The target is an Lrp/AsnC ligand binding domain-containing protein from a Paracoccaceae bacterium.

Target sequence: MHCVFVQFRCTPGRTYEVATAIYDREIVSELFSTSGEWDLIAKVYVPDGADIGHYLSENLFDVPGISRTLTTMTFKAF

Starting nanobody (VHH) binder, numbered sequentially along the chain: QVQLVESGGGLVQAGGSLRLSCAASGFTSSIISMHWYRQAPGKEREWVAAINWRKGSTHYADSVKGRFTISRDNAKNTVYLQMNSLKPEDTAVYYCNVQVLIDPLEMDSYWGQGTQVTVSS

Here is the predicted structure of the unmutated complex.
Amino acid sequence: MHCVFVQFRCTPGRTYEVATAIYDREIVSELFSTSGEWDLIAKVYVPDGADIGHYLSENLFDVPGISRTLTTMTFKAF
Amino acid sequence: QVQLVESGGGLVQAGGSLRLSCAASGFTSSIISMHWYRQAPGKEREWVAAINWRKGSTHYADSVKGRFTISRDNAKNTVYLQMNSLKPEDTAVYYCNVQVLIDPLEMDSYWGQGTQVTVSS
Repeated sequence: MHCVFVQFRCTPGRTYEVATAIYDREIVSELFSTSGEWDLIAKVYVPDGADIGHYLSENLFDVPGISRTLTTMTFKAF
Repeated sequence: QVQLVESGGGLVQAGGSLRLSCAASGFTSSIISMHWYRQAPGKEREWVAAINWRKGSTHYADSVKGRFTISRDNAKNTVYLQMNSLKPEDTAVYYCNVQVLIDPLEMDSYWGQGTQVTVSS
């Protein structure tokens, strides 16, 4: 498993709906609302050898109300 | 530049059917999903249906389940919405929305200009 963080920008006024739908996909280990230009951040474990963009697209990004995402790769947990 | 062209709207009697199309072009990246939304006069835009591009899995709002069917033609980068058993409350401008993986780590979304659907009683 490989850990990535995904930041989401949501349609204005719909962040709670989007967060519930993202969490219900049951692939997100932690999900937080955030300040700044992004509305949510999720911690996601991706199977080793999977195409990260396709994995997230197939399982997460088709939730209604997500307008943009940015995935941040990680290398080492301390 | 990403472009979305909706078509197939029009005037139809209650109980009738329409098929909407939305063709996507102007991108060099993978489509993640395509969605239909609608907005009636004086109301907020509401989500109607979605299709995951690679898996083909479909999802519907409760208000349209059993009456509307979303489908795709991957070769034409086109999504369809088959609307059956139409009711006056389905009257709205229908918008196409596409989510695109613009690089391996970033997704963005784009909107069409909309197509009017009017259902008379």

All structures and binding effects described here are computed, and they have yet to be tested by experiment.

The N52->E variant, mutated in CDR2, is predicted to bind the target about as tightly as the starting sequence. Binder N52 hydrogen-bonds to target D62 and to the backbone of target S57 and E58. Glutamate still lies against E58 and D62, but it gives up those bonds and brings a negative charge close to E58. Elsewhere, binder H59 gains a hydrogen bond to D62, while binder M107 loses a backbone hydrogen bond to target T69. The new bond may offset part of an otherwise unfavorable exchange. The starting sequence remains the parent.

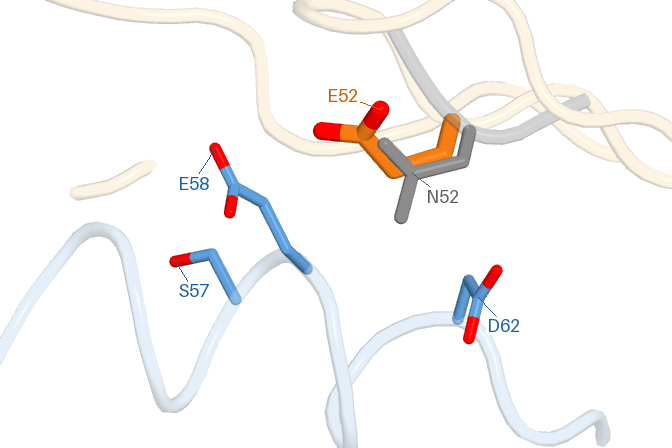
Binder N52->E beside target S57, E58 and D62, with the old side chain in gray, the new one in orange and target residues in blue. Only one of the repeated predictions is pictured each time, with dashes for its possible hydrogen bonds; the text goes by what most predictions agree on, which may be fewer bonds.

I32->Y, in CDR1, is modelled as a large impairment of binding. Binder I32 rests against target S57 and F61, where a helix gives way to a loop. With tyrosine the complex cannot be placed reliably, so there are no new contacts to compare. One plausible reading is that a long, rigid ring does not fit the space that suits a compact aliphatic side chain. I32 is retained.

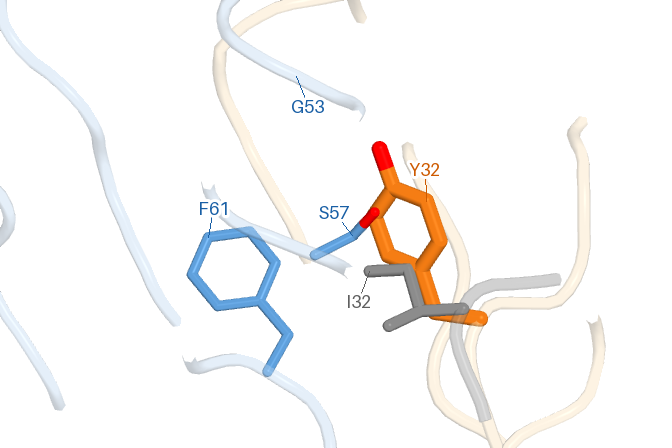
Binder I32->Y with target G53, S57 and F61.

Per the model, the combination of A50->E in CDR2 with L105->T and S109->H in CDR3 severely impairs recognition of the target. In the parent sequence, binder A50 only grazes target D62. Binder L105 and S109 form backbone hydrogen bonds with T71 and S67 of a target strand, and the leucine also covers T71 and M73. The variant yields no dependable bound structure. An acid near D62, a smaller nonpolar surface at 105 and a bulky ring at 109 could each contribute, but their effects cannot be separated. None is kept.

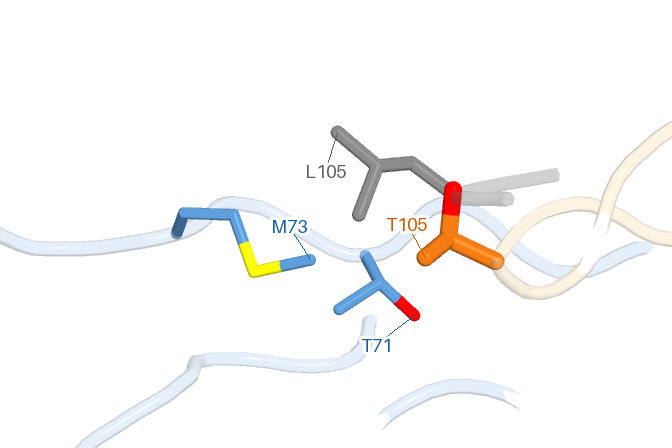
Binder L105->T with target T71 and M73.

Judged against the parent sequence, the predicted hold of the CDR3 variant D108->W is neither firmer nor looser. Binder D108 lies against target R68 and forms a salt bridge with it. Tryptophan keeps the contact but cannot pair with the charge. Either the salt bridge contributes little, or the broad indole ring compensates by lying along the arginine. D108 stays.

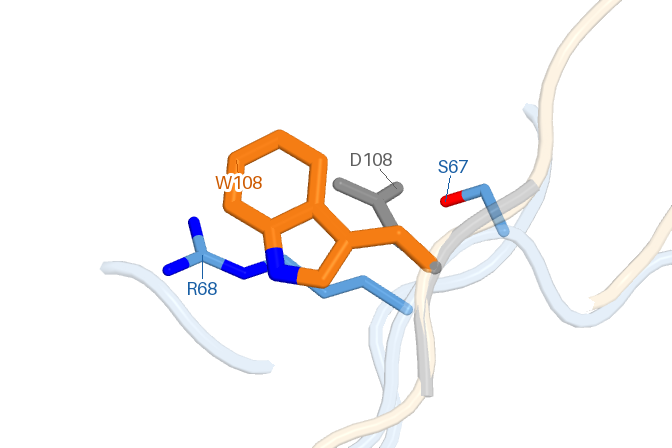
Binder D108->W with target S67 and R68.

The binder is next altered by T58->I in CDR2, and its computed grip on the target is tightened considerably. Neither threonine nor isoleucine makes a persistent contact with the target from this position. The one addition at the interface is a hydrogen bond from binder R54 to target H54. Isoleucine keeps the branched shape of threonine while replacing its hydroxyl with hydrocarbon, which may help to settle CDR2, although the contacts do little to explain so large a gain. This variant becomes the parent sequence.

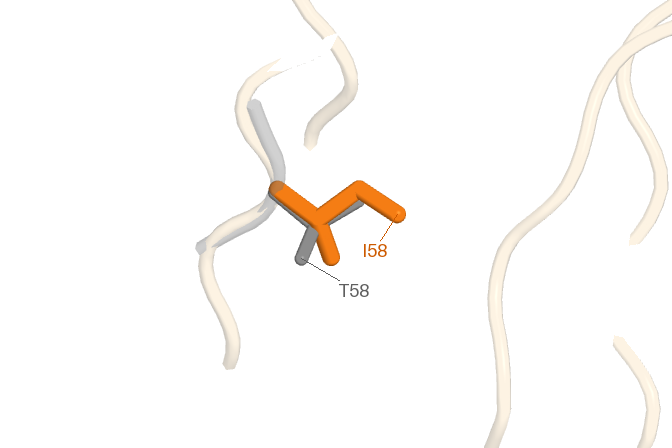
Binder T58->I, with no target residue near enough to be drawn.

The CDR3 variant M107->F is predicted to bind far less tightly than the parent sequence. Binder M107 nestles among target F61, I66, R68 and T69, and its backbone hydrogen-bonds to T69. With phenylalanine, no trustworthy binding arrangement emerges. Both residues are hydrophobic, so shape is the likelier problem: methionine can bend to follow an uneven surface, whereas a rigid ring may strain the neighboring backbone pairing. M107 is retained.

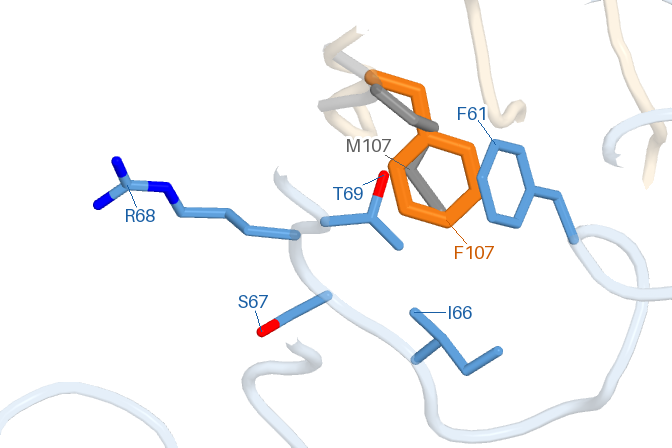
Binder M107->F with target F61, I66, S67, R68 and T69.

S57->T, in the binder's CDR2, probably makes no difference to modelled binding. The serine has only a marginal contact with target D62, and the threonine has no lasting contact at all. A conservative exchange at the rim of the interface appears to put little at stake. The parent sequence is unchanged.

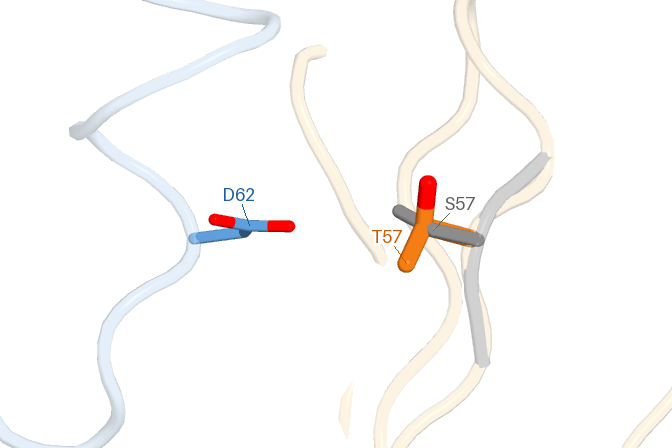
Binder S57->T with target D62.

According to the model, binder S57->T together with L105->I and D108->E greatly weakens recognition of the target. T57 again makes no lasting contact. I105 preserves the backbone hydrogen bond and side-chain contact with target T71 but no longer reaches M73. E108 loses the salt bridge and merely brushes target S67 and R68. Because S57->T is neutral alone, suspicion falls on the CDR3 pair. The tryptophan variant tolerates loss of the salt bridge but stays against R68, so the damage here may come from leaving R68, uncovering M73, or both. These mutations are discarded.

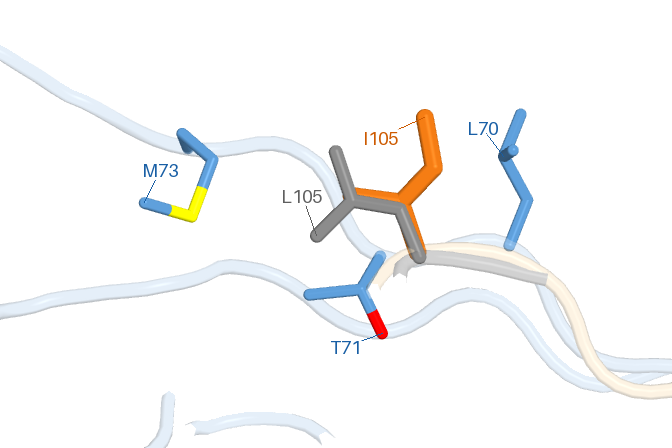
Binder L105->I with target L70, T71 and M73.

Relative to the parent sequence, the CDR3 variant Q99->G has a firmer predicted hold on the target. Binder Q99 hydrogen-bonds to the backbone of target F61 and I66, while glycine makes no persistent contact. Nearby, however, binder L101 gains a contact with F61. Removing the side chain may give the loop the room or flexibility to bring leucine against this aromatic ring, a nonpolar contact that could be worth more than the lost bonds. Q99->G joins T58->I in the parent sequence.

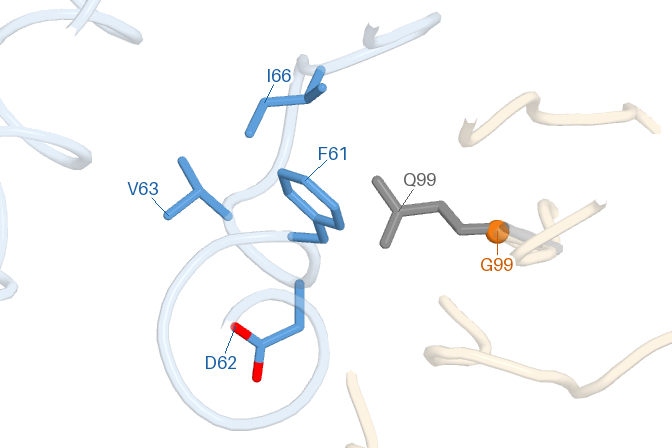
Binder Q99->G with target F61, D62, V63 and I66.

With S33->N in CDR1, R54->I in CDR2 and L101->H in CDR3, the binder's modelled grip is loosened. N33 keeps the contact with target D62 and adds a hydrogen bond to the backbone of F61. I54 still touches target E58 but forfeits the arginine's salt bridge to it, along with all contact with target H54. H101 stays against target G53 and hydrogen-bonds to target S57, but leaves F61. Binder H35 also gains contact with D62, and binder M107 loses contact with R68. The new polar bonds seem not to repay the lost charge pair and nonpolar contact, though no single mutation can be blamed. The parent sequence stands.

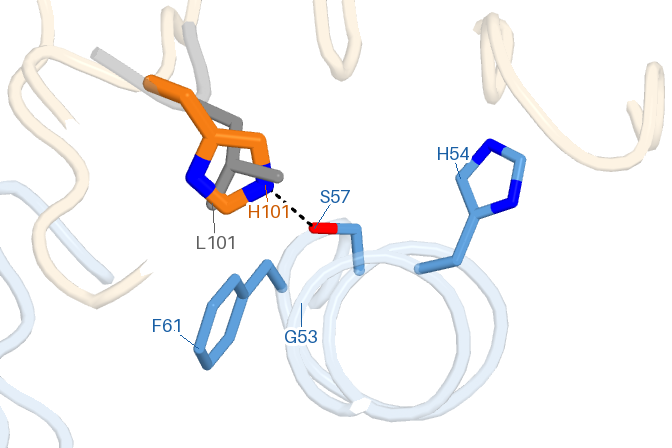
Binder L101->H with target G53, H54, S57 and F61.

The variant carrying I32->Q, L101->V and M107->Y is expected to bind much less tightly than the parent sequence. Q32 keeps its contacts with target S57 and F61 and adds a hydrogen bond to S57. The shorter V101 retains F61 but not G53. Y107 meets the same target residues as methionine and hydrogen-bonds to the F61 backbone, with some loss of backbone bonding to T69. Binder S33 and H35 also bond to the F61 backbone; S33 leaves target D62, and H35 moves from P64 to D62. An aromatic ring can thus be modelled at 107, but the rearrangement may reflect a poor fit, consistent with the phenylalanine result. The individual effects are unresolved, and the set is dropped.

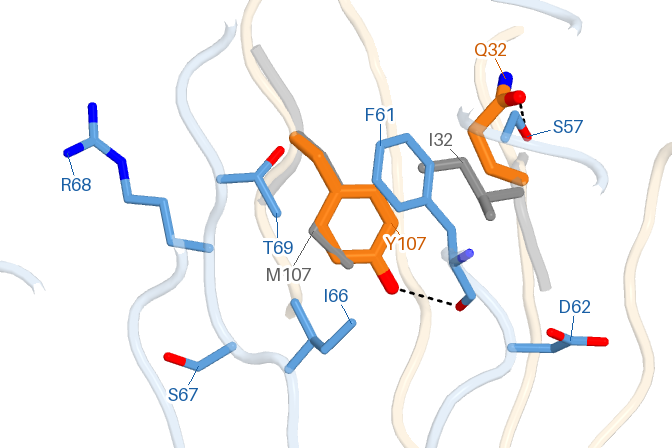
Binder M107->Y and I32->Q with target S57, F61, D62, I66, S67, R68 and T69.

S30->G, in CDR1, is computed to be essentially neutral for binding. Neither residue engages the target consistently, so removing the small polar side chain costs no evident interaction. The parent sequence keeps S30.

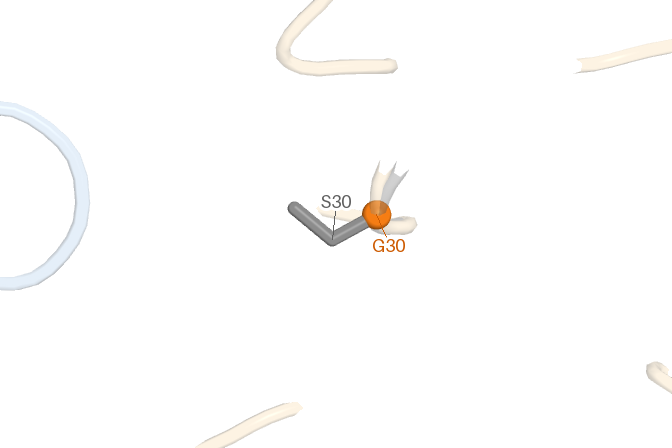
Binder S30->G, with no target residue within drawing range.

In the model, I32->H sharply impairs recognition of the target. The isoleucine's contact with target S57 and F61 gives way to a complex that cannot be positioned with confidence. Histidine is smaller than tyrosine but shares its outcome, which suggests that a flat ring bearing polar atoms is a poor match for this spot. The mutation is not adopted.

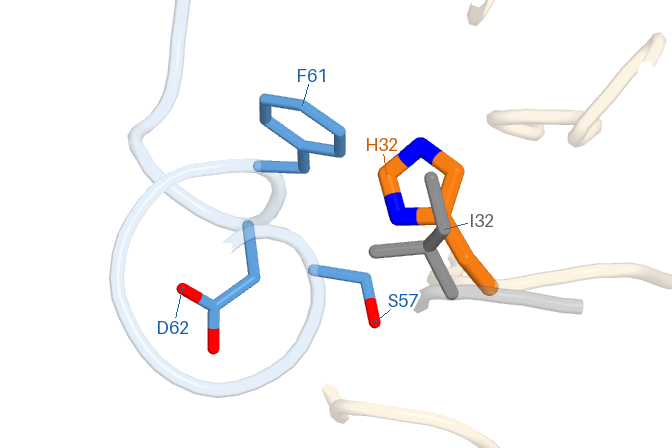
Binder I32->H with target S57, F61 and D62.

Compared with the parent sequence, the variant combining I32->V, V100->I and S109->T has a firmer computed hold. V32 maintains the contacts with target S57 and F61 using a smaller aliphatic side chain. Binder position 100, in CDR3, has no steady contact before or after. T109 reproduces the serine's hydrogen bonds and close contact with target S67, while binder M107 loses contact with R68. These contacts do not account for the gain. Subtle improvements in fit are possible, as is the preference of threonine for an extended backbone, but no mutation can be credited alone. All three enter the parent sequence.

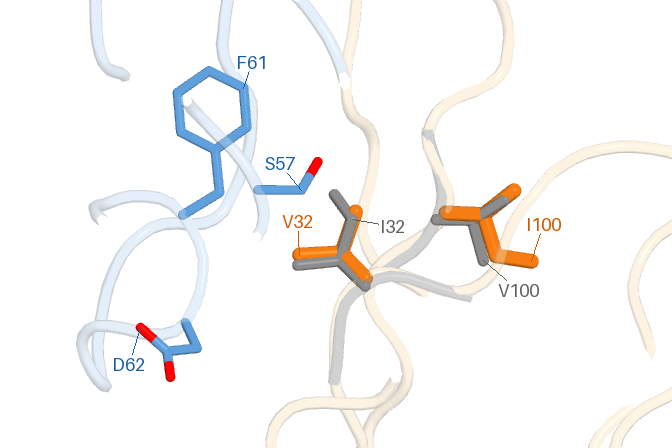
Binder I32->V and V100->I with target S57, F61 and D62.

When the binder is altered by S30->K, S33->R and L105->W, its predicted grip is greatly loosened. K30, like the serine in this parent, only skims target H54. R33 stays against target D62 and adds a hydrogen bond to the I66 backbone. W105 keeps the backbone bond to target T71 and the contacts with T71 and M73. Binder H35 gains a bond to the D62 backbone, but binder L101 loses target G53 and F61, and binder M107 loses I66. The larger side chains may together push CDR3 away from its nonpolar partners. None is carried forward.

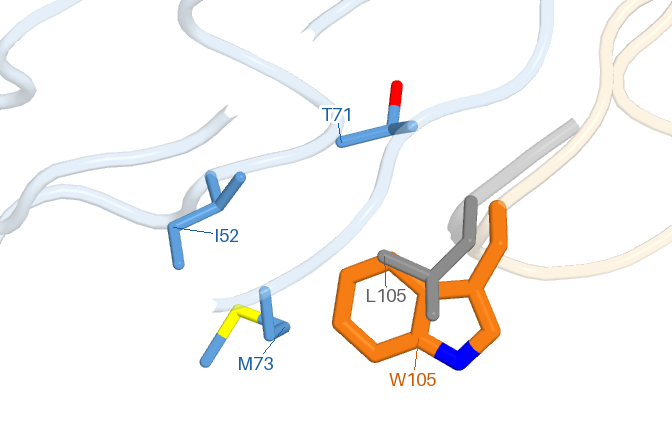
Binder L105->W with target I52, T71 and M73.

The V32->N, R54->E and P104->L variant shows a large predicted loss of binding. N32 touches target F61 and hydrogen-bonds to its backbone and to target S57, but no longer lies snugly against S57. E54 still touches target H54, yet loses the hydrogen bond to it and the salt bridge to E58. Binder position 104 in CDR3 remains only marginally in contact with target G53. In addition, binder N52 loses its bond to the E58 backbone, L101 shifts from G53 to target S57, and M107 loses I66. Charge reversal near E58 and added polarity beside F61 are plausible causes, although neither is tested alone. The parent sequence is kept.

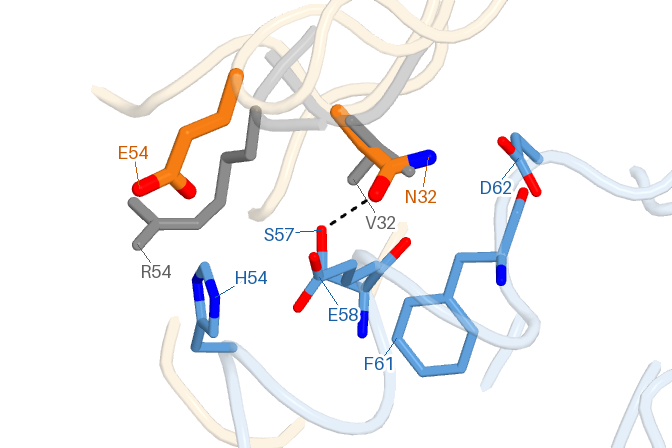
Binder V32->N and R54->E with target H54, S57, E58, F61 and D62.

The best design overall carries I32->V, T58->I, Q99->G, V100->I and S109->T. It has a confidently modelled interface and is predicted to bind far better than the starting sequence.

Final sequence: QVQLVESGGGLVQAGGSLRLSCAASGFTSSIVSMHWYRQAPGKEREWVAAINWRKGSIHYADSVKGRFTISRDNAKNTVYLQMNSLKPEDTAVYYCNVGILIDPLEMDTYWGQGTQVTVSS

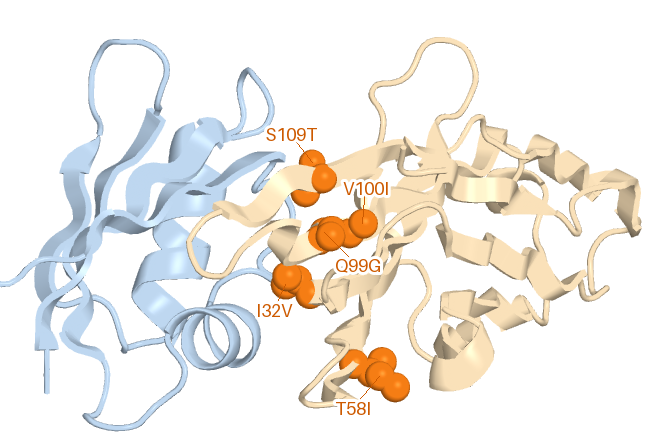
The whole final complex, with the target in pale blue, the binder in pale orange and side chains that differ from the start as orange spheres.

Against this target, the predictions favor aliphatic side chains around F61: valine or isoleucine at binder position 32, leucine at 101 and flexible methionine at 107. They also favor a CDR3 whose backbone pairs with the target strand at S67, T69 and T71, with leucine at 105 reaching M73 and threonine or serine at 109. Position 108 accepts aspartate or tryptophan, both of which stay against target R68. Glycine at 99 and isoleucine at 58 each improve predicted binding without steady contacts of their own.

On the polar side, the favored design keeps binder R54 against target H54 and E58, and binder N52 bonded to D62 and the helix backbone, although glutamate is tolerated at 52. Its framework also contributes, with Y37 bonding to the backbone of target G65, W47 lying against P64, and E44 and R45 engaging R14.

The clearest things to avoid are tyrosine or histidine at binder position 32 and phenylalanine at 107. Evidence from combined mutations also argues, less decisively, against amides at 32, tyrosine at 107, replacing R54, L101 or L105, and enlarging S33. Extra hydrogen bonds do not by themselves raise predicted affinity here, and the favored designs preserve the nonpolar fit around target F61.